The target is TPD1 protein homolog 1-like, from Myrtoideae.

Target sequence: MAVFSHRRLVLHGSSSECTNRDISISQSRDSSSSGIPQFIVQIVNTCAAPRCSPSGIHLHCGWFASARVVNPRRFKRLSYDDCLVNGGEALNPSQIVRFTYSNSFMYPLVFKYAKFC

Starting minibinder sequence: MKLKFYLLIDKEDEDHIAGVVAEKEDGGLTIVLGYKKPKLGKPKTKEEFLKLYEKAEKKKYELVEITKEEKEQLKKQYKLKTFPV

Predicted starting complex, target first:
Amino acid sequence: MAVFSHRRLVLHGSSSECTNRDISISQSRDSSSSGIPQFIVQIVNTCAAPRCSPSGIHLHCGWFASARVVNPRRFKRLSYDDCLVNGGEALNPSQIVRFTYSNSFMYPLVFKYAKFC
Amino acid sequence: MKLKFYLLIDKEDEDHIAGVVAEKEDGGLTIVLGYKKPKLGKPKTKEEFLKLYEKAEKKKYELVEITKEEKEQLKKQYKLKTFPV
């Protein structure tokens, strides 16, 4: 199990398996933009298991829409509340998928599912 | 007519996607989705298209191939102007 110490991220041997907790999704408003708000999204694999890269990563995204085009190889909506990250390609350890979208509000982008190892 | 499609991406800012370019099987490239279509004559190769577009826009770009399905999804999901092939 995990201890509360610096090995703390969890109860697991960090090298045995990656979980949804290891897919970090962060958003912030791009304060340098004017007009329609822009939001910067970063999706990072923080798993310590270097030979285990999750793929087929999907997020809950509601009716995700953007006034500016988002590179579909980075992020695209497949259907209502189903958005695909990285074109379904594996996200390597410490790899960052980054994109910017524009809308009047920030979409709650939340892990949905992925293929772990 | 068989077409190849490409994202037209700012090399210095990969968040800046200017549109979608179509390439005809016999040559010839043109913007088919985007915000504007500068007058570039009739470039026959990706290299010629980029040279002309970069001169007009004063920025460096690259073409990244996408599928027809991805191009259609962009057309449906974004408010882009459609230009004839």
């Amino acid at each position: 199990m995990a201890v509360f110490s610096h090995r703390r991220l969890v109860l697991h041997g960090s090298s045995s398996e990656c979980t949804n907790r290891d897919i970090s999704i962060s958003q912030s408003r791009d304060s340098s933009s004017s007009g329609i708000p822009q939001f910067i999204v970063q999706i990072v694999n923080t798993c310590a298991a270097p030979r285990c890269s999750p793929s087929g990563i999907h997020l809950h995204c509601g009716w995700f829409a953007s006034a500016r085009v988002v590179n579909p190889r980075r992020f695209k909506r497949l259907s209502y509340d189903d958005c695909l990250v990285n074109g379904g390609e594996a996200l390597n350890p410490s790899q960052i998928v980054r994109f910017t979208y524009s809308n009047s509000f920030m979409y709650p982008l939340v892990f949905k599912y992925a293929k772990f190892c | 007519m068989k077409l190849k499609f490409y994202l037209l991406i700012d090399k210095e800012d990969e968040d800046h996607i200017a549109g979608v370019v179509a390439e005809k099987e016999d040559g010839g490239l043109t913007i088919v989705l985007g915000y504007k279509k500068p007058k570039l004559g009739k470039p026959k190769t990706k290299e010629e298209f980029l040279k002309l577009y970069e001169k007009a826009e004063k920025k460096k770009y690259e073409l990244v191939e996408i599928t027809k399905e991805e191009k259609e999804q962009l057309k449906k999901q974004y408010k882009l102007k459609t230009f004839p092939v």

All structures and binding outcomes here are computed predictions, and none comes from an assay.

## Variant 1

Does Tyr35→Phe/Glu65→Asp leave the binder binding better or worse than the starting design?

Prediction: Far worse. Originally, binder Tyr35 grazes target Ala67, Arg68 and Val69 from a loop, and binder Glu65, in strand 4, makes a backbone hydrogen bond to target Arg73. With the hydroxyl removed and the acid shortened, no reliable bound arrangement emerges, so contacts cannot show which swap is responsible. The starting design remains the running best.

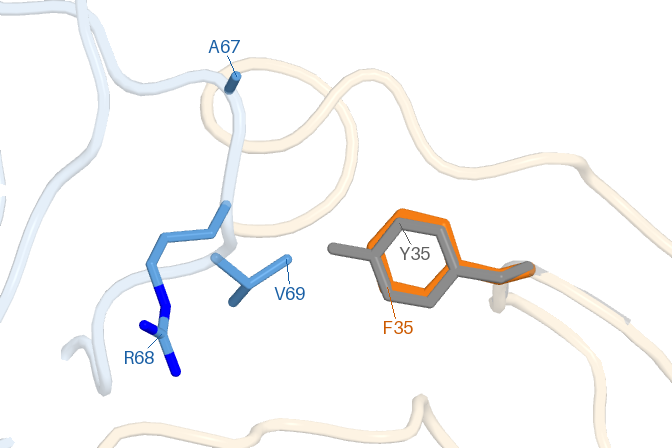
Tyr35→Phe is overlaid on the earlier pose, with the old side chain gray, the new one orange and target Ala67, Arg68 and Val69 blue. These views use one predicted model apiece and draw its polar contacts as dashes; the discussion ignores those that don't recur across predictions.

## Variant 2

What is the binding consequence of Leu52→Lys/Lys79→Pro?

Prediction: Improvement. Binder position 52, in helix 1, has no lasting target contact before or after. Neither does binder Lys79, but Pro79 rests against target Ala67, and binder Tyr35 gains a hydrogen bond to that alanine's backbone. Proline may stiffen its loop while offering a small nonpolar surface, though its effect is not isolated. Both swaps carry forward into the new running best.

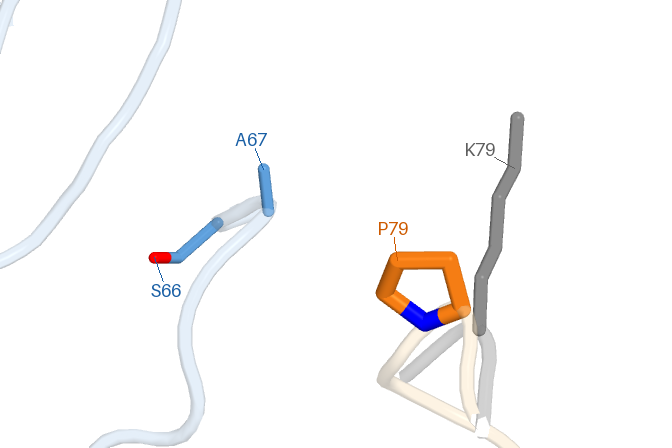
Lys79→Pro is shown beside target Ser66 and Ala67.

## Variant 3

Does Asp15→Met/Ile17→Leu make this a better binder?

Prediction: No, a worse one. Binder loop residue Asp15 forms a salt bridge with target Arg74 and hydrogen bonds with target Arg68 and Thr100. Methionine gives these up and simply lies against target Arg98, Phe99 and Thr100. Binder Leu17 retains isoleucine's contacts with target Val69 and Asn71 and adds Pro72. The extra packing may not repay the lost polar bonds.

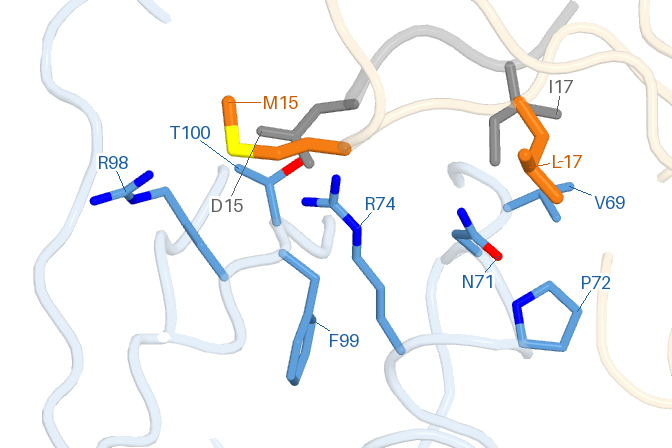
Asp15→Met/Ile17→Leu appears with target Val69, Asn71, Pro72, Arg74, Arg98, Phe99 and Thr100.

## Variant 4

How would you describe the impact of Asp15→Asn/Glu65→Gln on binding?

Prediction: Negligible, most likely. Both binder acids become neutral amides of similar shape. Asn15 loses the salt bridge to target Arg74 but keeps the backbone hydrogen bond to target Arg68 and still touches Thr100. Binder Gln65 preserves the backbone bond to target Arg73. Neither charge seems essential at this stage, but the running best is unchanged.

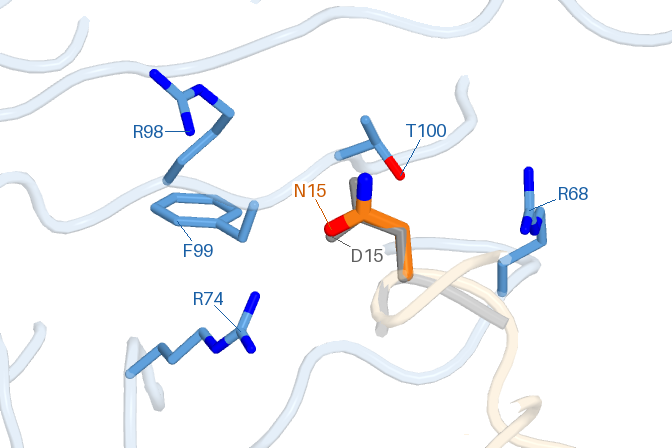
Asp15→Asn is shown among target Arg68, Arg74, Arg98, Phe99 and Thr100.

## Variant 5

Would Asp15→Met/Tyr78→Asn disrupt binding to the target?

Prediction: Yes, severely. In the running best, binder loop residue Tyr78 spreads across target Ser66, Arg68, Val69 and Val70 and hydrogen bonds to the Val70 backbone. Asparagine is probably too small to cover that stretch, while methionine removes the polar side chain at binder position 15. The variant cannot be placed reliably, so this reasoning rests on the old contacts.

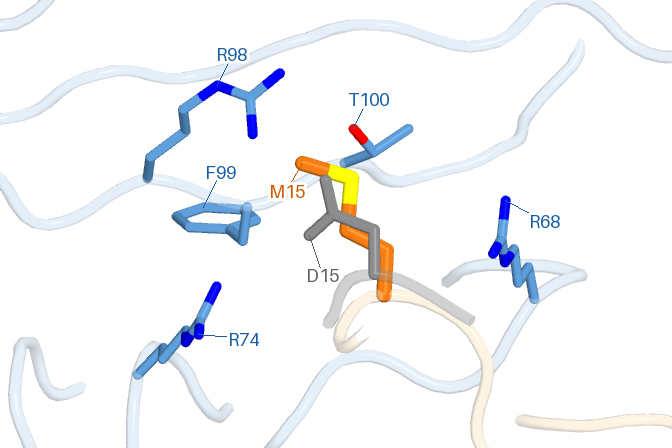
Asp15→Met is drawn with target Arg68, Arg74, Arg98, Phe99 and Thr100.

## Variant 6

Is the Tyr35→Trp/Glu70→Trp variant a poorer binder than the running best?

Prediction: Yes, a much poorer one. Binder Tyr35 ordinarily hydrogen bonds to the backbone of target Ala67, and binder Glu70, in helix 2, forms a salt bridge with target Arg73. Tryptophan supplies neither a hydroxyl nor a negative charge, and its bulk may be hard to fit. No convincing complex is available to tell these explanations apart.

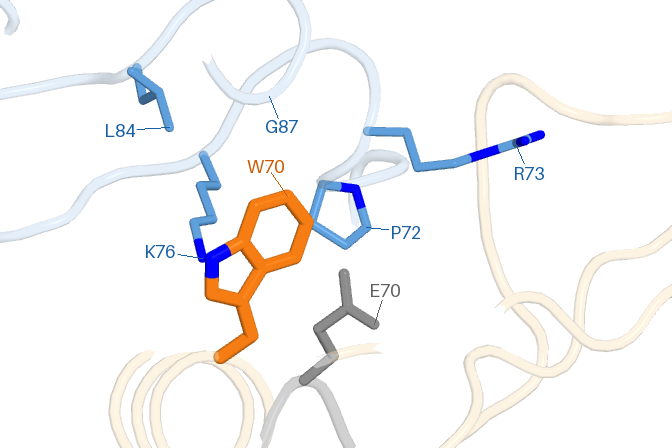
Glu70→Trp appears with target Pro72, Arg73, Lys76, Leu84 and Gly87.

## Variant 7

Does Glu70→Trp/Tyr78→Ile leave binding better or worse than in the running best?

Prediction: Far worse. The binder gives up both the acid that pairs with target Arg73 and the aromatic ring lying along target Ser66, Arg68, Val69 and Val70. Isoleucine is hydrophobic, but lacks tyrosine's reach, flat face and hydroxyl. Either loss could matter, and the variant's position on the target is too uncertain to reveal new contacts.

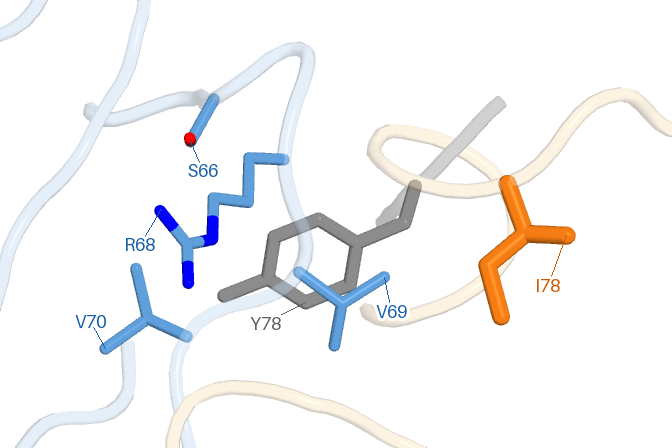
Tyr78→Ile is shown beside target Ser66, Arg68, Val69 and Val70.

## Variant 8

What, briefly, is the binding consequence of Glu70→Lys/Pro79→Ala?

Prediction: Steep decline. Lysine puts a positive charge where binder Glu70 pairs with target Arg73, plausibly turning attraction into repulsion. Alanine removes the proline ring that meets target Ala67 and may loosen the binder's loop. Both explanations are inferences, since the variant has no dependable bound structure.

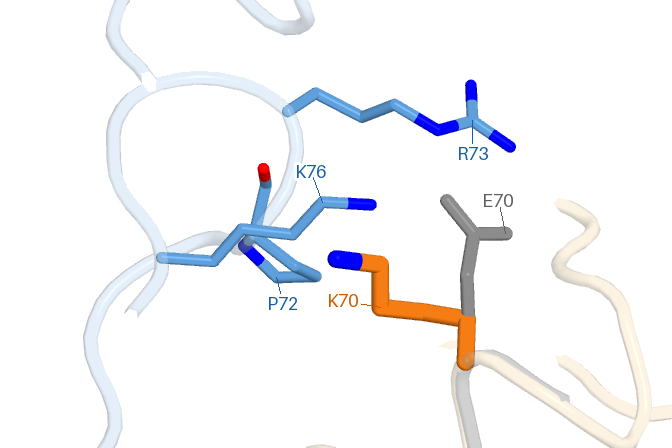
Glu70→Lys is overlaid on the earlier pose near target Pro72, Arg73 and Lys76.

## Variant 9

Does Lys58→Gly/Leu74→Ile make this a better binder?

Prediction: Yes, it does. In binder helix 2, Leu74 touches target Pro72, whereas Ile74 reaches target Val69 as well. Binder Glu70 also settles against target Pro72 and Arg73, and binder Leu7 against target Asn71. Isoleucine's branching may suit this nonpolar patch. Binder loop position 58 makes no persistent contact either way, although glycine could act indirectly. Both swaps join the running best.

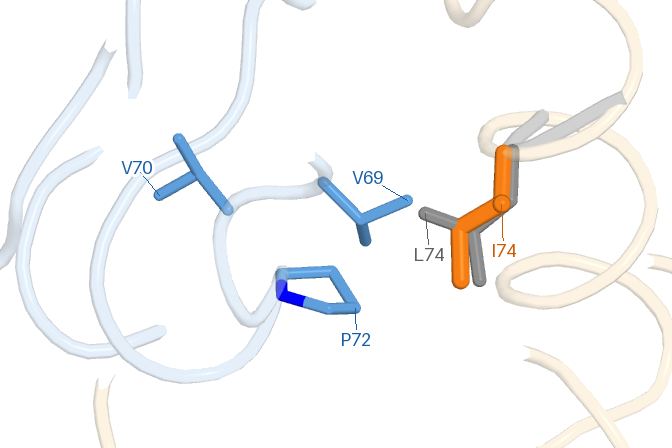
Leu74→Ile is drawn with target Val69, Val70 and Pro72.

## Variant 10

How would you describe the impact of Ala18→Pro/Gly34→Ala on binding?

Prediction: Positive, most likely. Neither binder position, 18 in a loop or 34 in strand 3, holds a contact with the target before or after. Elsewhere, binder Gln73 now leans on target Lys76, but contacts offer little explanation. Both swaps restrict backbone freedom and might help hold the binder in its binding shape. This variant becomes the running best.

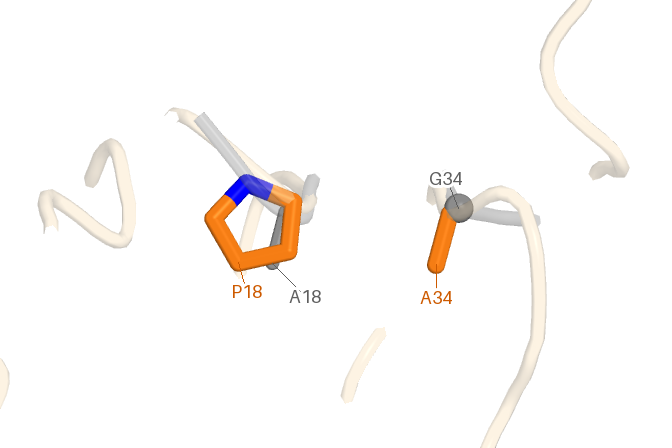
Ala18→Pro/Gly34→Ala is shown with no target residue near enough to draw.

## Variant 11

Would Glu14→Asp/Leu80→Arg disrupt binding to the target?

Prediction: Yes, badly. Both swaps lie in binder loops. Asp14 keeps the salt bridge to target Arg74 but lacks glutamate's packing against it. Binder Leu80 covers target Val69, while Arg80 finds no regular partner, perhaps because its charge suits that nonpolar spot poorly. The binder shifts, and its Tyr35 loses the hydrogen bond to target Ala67 while its Tyr78 leaves target Ser66.

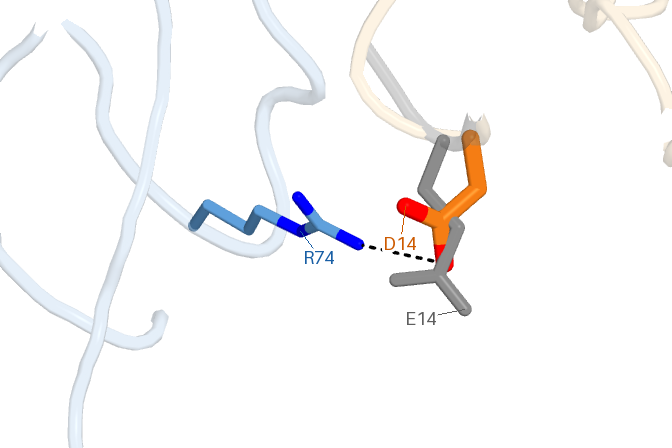
Glu14→Asp appears beside target Arg74.

## Variant 12

Is the Glu14→Lys/Gln77→Val variant a poorer binder than the running best?

Prediction: Yes, a poorer binder. Binder Lys14 only brushes target Arg74, where glutamate forms a salt bridge. In binder helix 2, Val77 still touches target Arg77 but has no amide to reproduce glutamine's hydrogen bond to its backbone. Binder Gln73 takes over that bond, while binder Pro79 loses target Ala67. The charge reversal is a plausible contributor, though it is not tested alone.

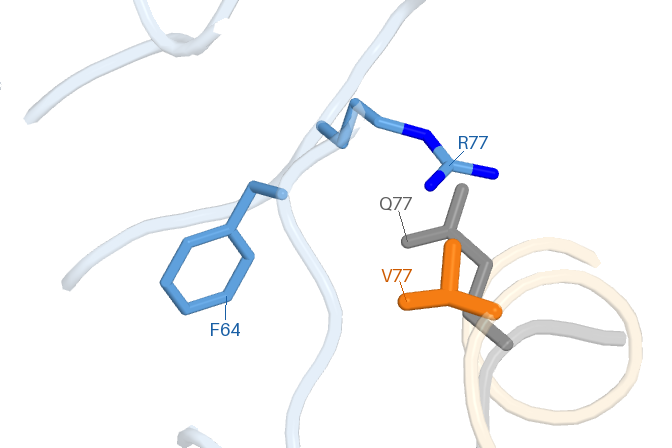
Gln77→Val is shown with target Phe64 and Arg77.

## Variant 13

Is binding better or worse with Ile17→Pro/Lys76→Glu than in the running best?

Prediction: Far worse. Local contacts hardly explain it: binder Pro17 meets target Val69 and Asn71 as isoleucine does, and binder position 76, in helix 2, stays unengaged. However, binder Asp15 loses its salt bridge to target Arg98 and its packing against Thr100, suggesting that proline distorts the loop. Binder Glu70 also trades contact with target Pro72 for a salt bridge to target Lys76.

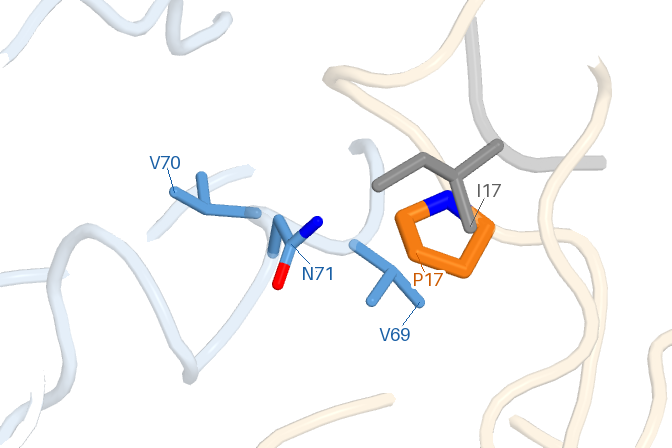
Ile17→Pro is drawn beside target Val69, Val70 and Asn71.

## Variant 14

In brief, what does Leu7→Ser/Ile74→Phe mean for binding?

Prediction: Sharp decline. Before the swaps, binder Leu7 in strand 1 skims target Asn71 and Pro72, and binder Ile74 sits against that same proline. Serine removes nonpolar surface, while phenylalanine may crowd a space that accommodates leucine or isoleucine. With no trustworthy placement of the variant, the cause remains open.

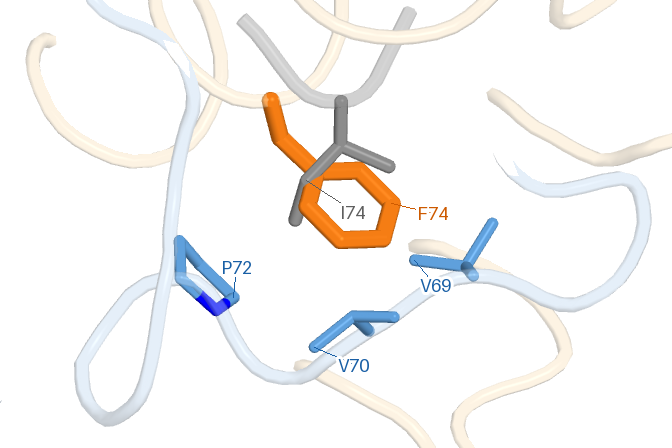
Ile74→Phe appears with target Val69, Val70 and Pro72.

## Variant 15

Does Leu7→His/Glu14→Asp make this a better binder?

Prediction: No, a far worse one. Binder His7 meets target Pro72 more fully than leucine does. Binder Asp14 keeps the salt bridge to target Arg74 and adds a backbone hydrogen bond to target Asn71. Yet binder Asp15 loses its salt bridges to target Arg74 and Arg98, pairing with Arg68 instead, and binder Glu65 loses its backbone bond to target Arg73. The local gains appear to cost the surrounding polar network.

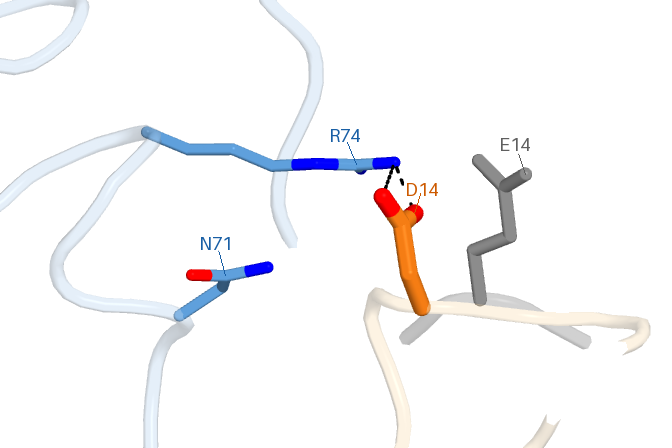
Glu14→Asp is shown with target Asn71 and Arg74.

## Variant 16

How would you describe the impact of Leu7→Arg/Glu70→Arg on binding?

Prediction: Strongly negative, most likely. In the running best, binder Glu70 lies against target Pro72 and Arg73 and pairs with the latter's charge, while binder Leu7 lightly touches the same loop. The new arginines bring bulk and positive charge to an already basic surface. Repulsion is a reasonable inference, although no credible complex emerges to show it.

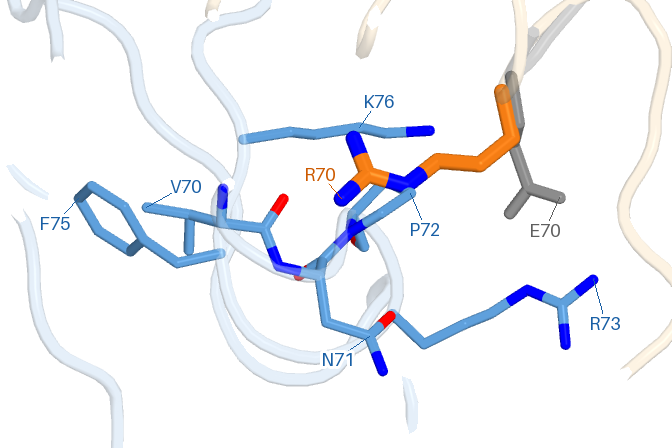
Glu70→Arg is overlaid on the earlier pose among target Val70, Asn71, Pro72, Arg73, Phe75 and Lys76.

## Variant 17

Would Ile17→Trp/Pro79→Ala disrupt binding to the target?

Prediction: Yes, greatly. Binder Ile17 fits against target Val69 and Asn71, and binder Pro79 against target Ala67. Tryptophan may be too large for the first site, and alanine offers less surface and rigidity at the second. How the variant would sit is unresolved, so neither swap can be singled out.

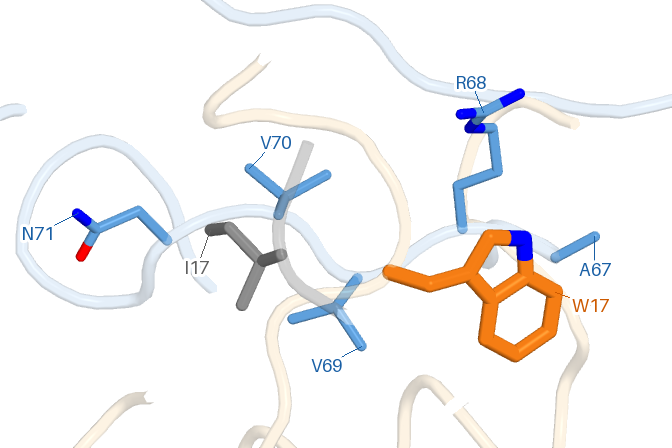
Ile17→Trp is overlaid on the earlier pose beside target Ala67, Arg68, Val69, Val70 and Asn71.

## Variant 18

Is the Glu14→Arg/Gln73→Ser variant a poorer binder than the running best?

Prediction: Yes, far poorer. Binder Arg14 places a positive charge close to target Arg74, replacing a salt bridge with probable repulsion. In binder helix 2, the short Ser73 scarcely reaches target Lys76, which glutamine rests against. Target Ala67 also loses its contact with binder Pro79, although it gains packing from binder Tyr35.

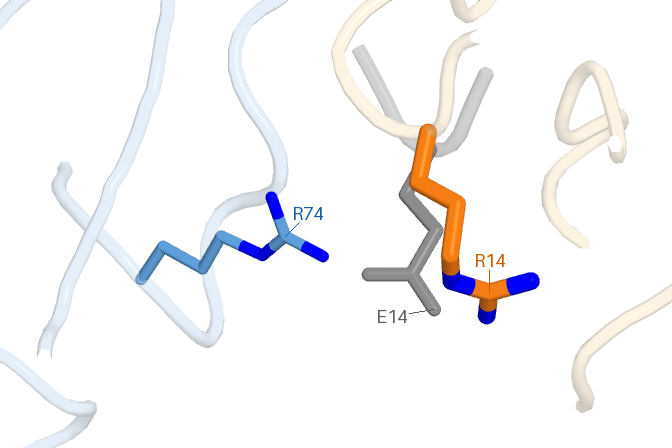
Glu14→Arg is drawn next to target Arg74.

## Variant 19

Does Asp15→Thr/Gln73→Lys leave binding better or worse than in the running best?

Prediction: Far worse. Binder Asp15 by now forms salt bridges with target Arg74 and Arg98. Threonine loses them, despite staying against target Phe99 and Thr100 and hydrogen bonding to target Arg68 and Thr100. Binder Lys73 leaves target Lys76 and only skirts target Arg77 and Leu78. Both swaps make the binder more positive, which probably suits this surface poorly, but the earlier tolerance of Asn15 cautions against blaming the lost acid alone.

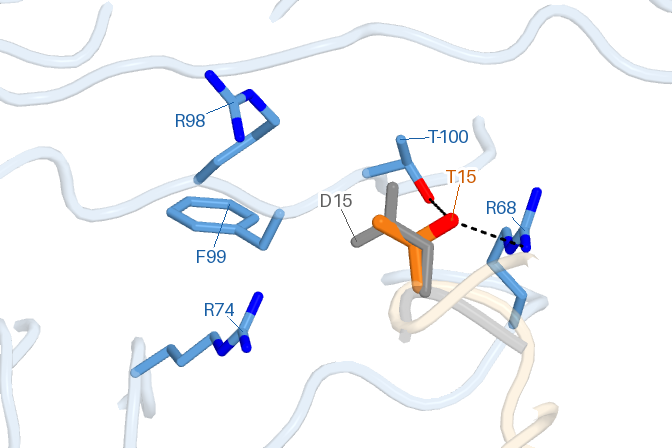
Asp15→Thr appears among target Arg68, Arg74, Arg98, Phe99 and Thr100.

## What the predictions favor

The overall best is variant 10, which carries Ala18→Pro/Gly34→Ala/Leu52→Lys/Lys58→Gly/Leu74→Ile/Lys79→Pro. It is predicted to bind far better than the starting design, with a confidently modelled interface.

Final sequence: MKLKFYLLIDKEDEDHIPGVVAEKEDGGLTIVLAYKKPKLGKPKTKEEFLKKYEKAEGKKYELVEITKEEKEQIKKQYPLKTFPV

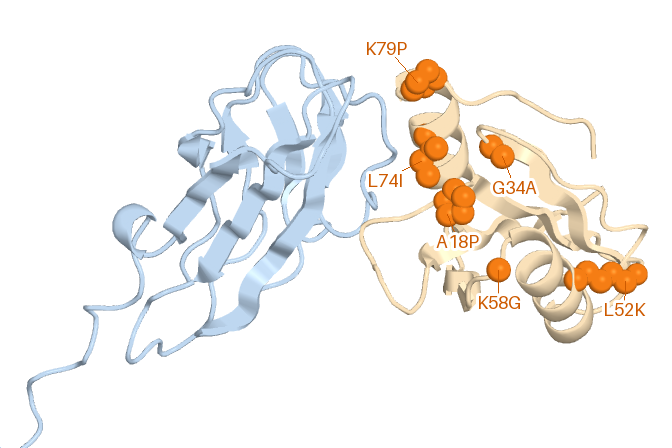
The whole final complex shows the target in pale blue, the binder in pale orange and the side chains that differ from the start as orange spheres.

The predictions favor acids facing this target's arginines: binder Glu14 at target Arg74, binder Asp15 at target Arg74 and Arg98, and binder Glu70 at target Arg73. Neutral amides at binder positions 15 and 65 appear tolerated in an earlier design, with position 65 bonding through the backbone.

Around target Ala67, Val69 and Pro72, they favor compact nonpolar side chains, supplied by binder Ile17, Ile74, Pro79 and Leu80, alongside the broad ring of binder Tyr78. Binder Tyr35, Gln77 and Tyr78 add hydrogen bonds to the target backbone, and binder Gln73 rests against target Lys76. Away from the contacts, binder Pro18 and Ala34 are favored as a pair, possibly for their rigidity.

Because every variant pairs its swaps, individual lessons remain tentative. Still, the predictions favor keeping both tyrosines and the full length of Glu14 in the binder, and avoiding positive charge at its positions 14, 70, 73 and 80, large aromatics at 17, 70 and 74, proline at 17, and polar replacements for its Leu7.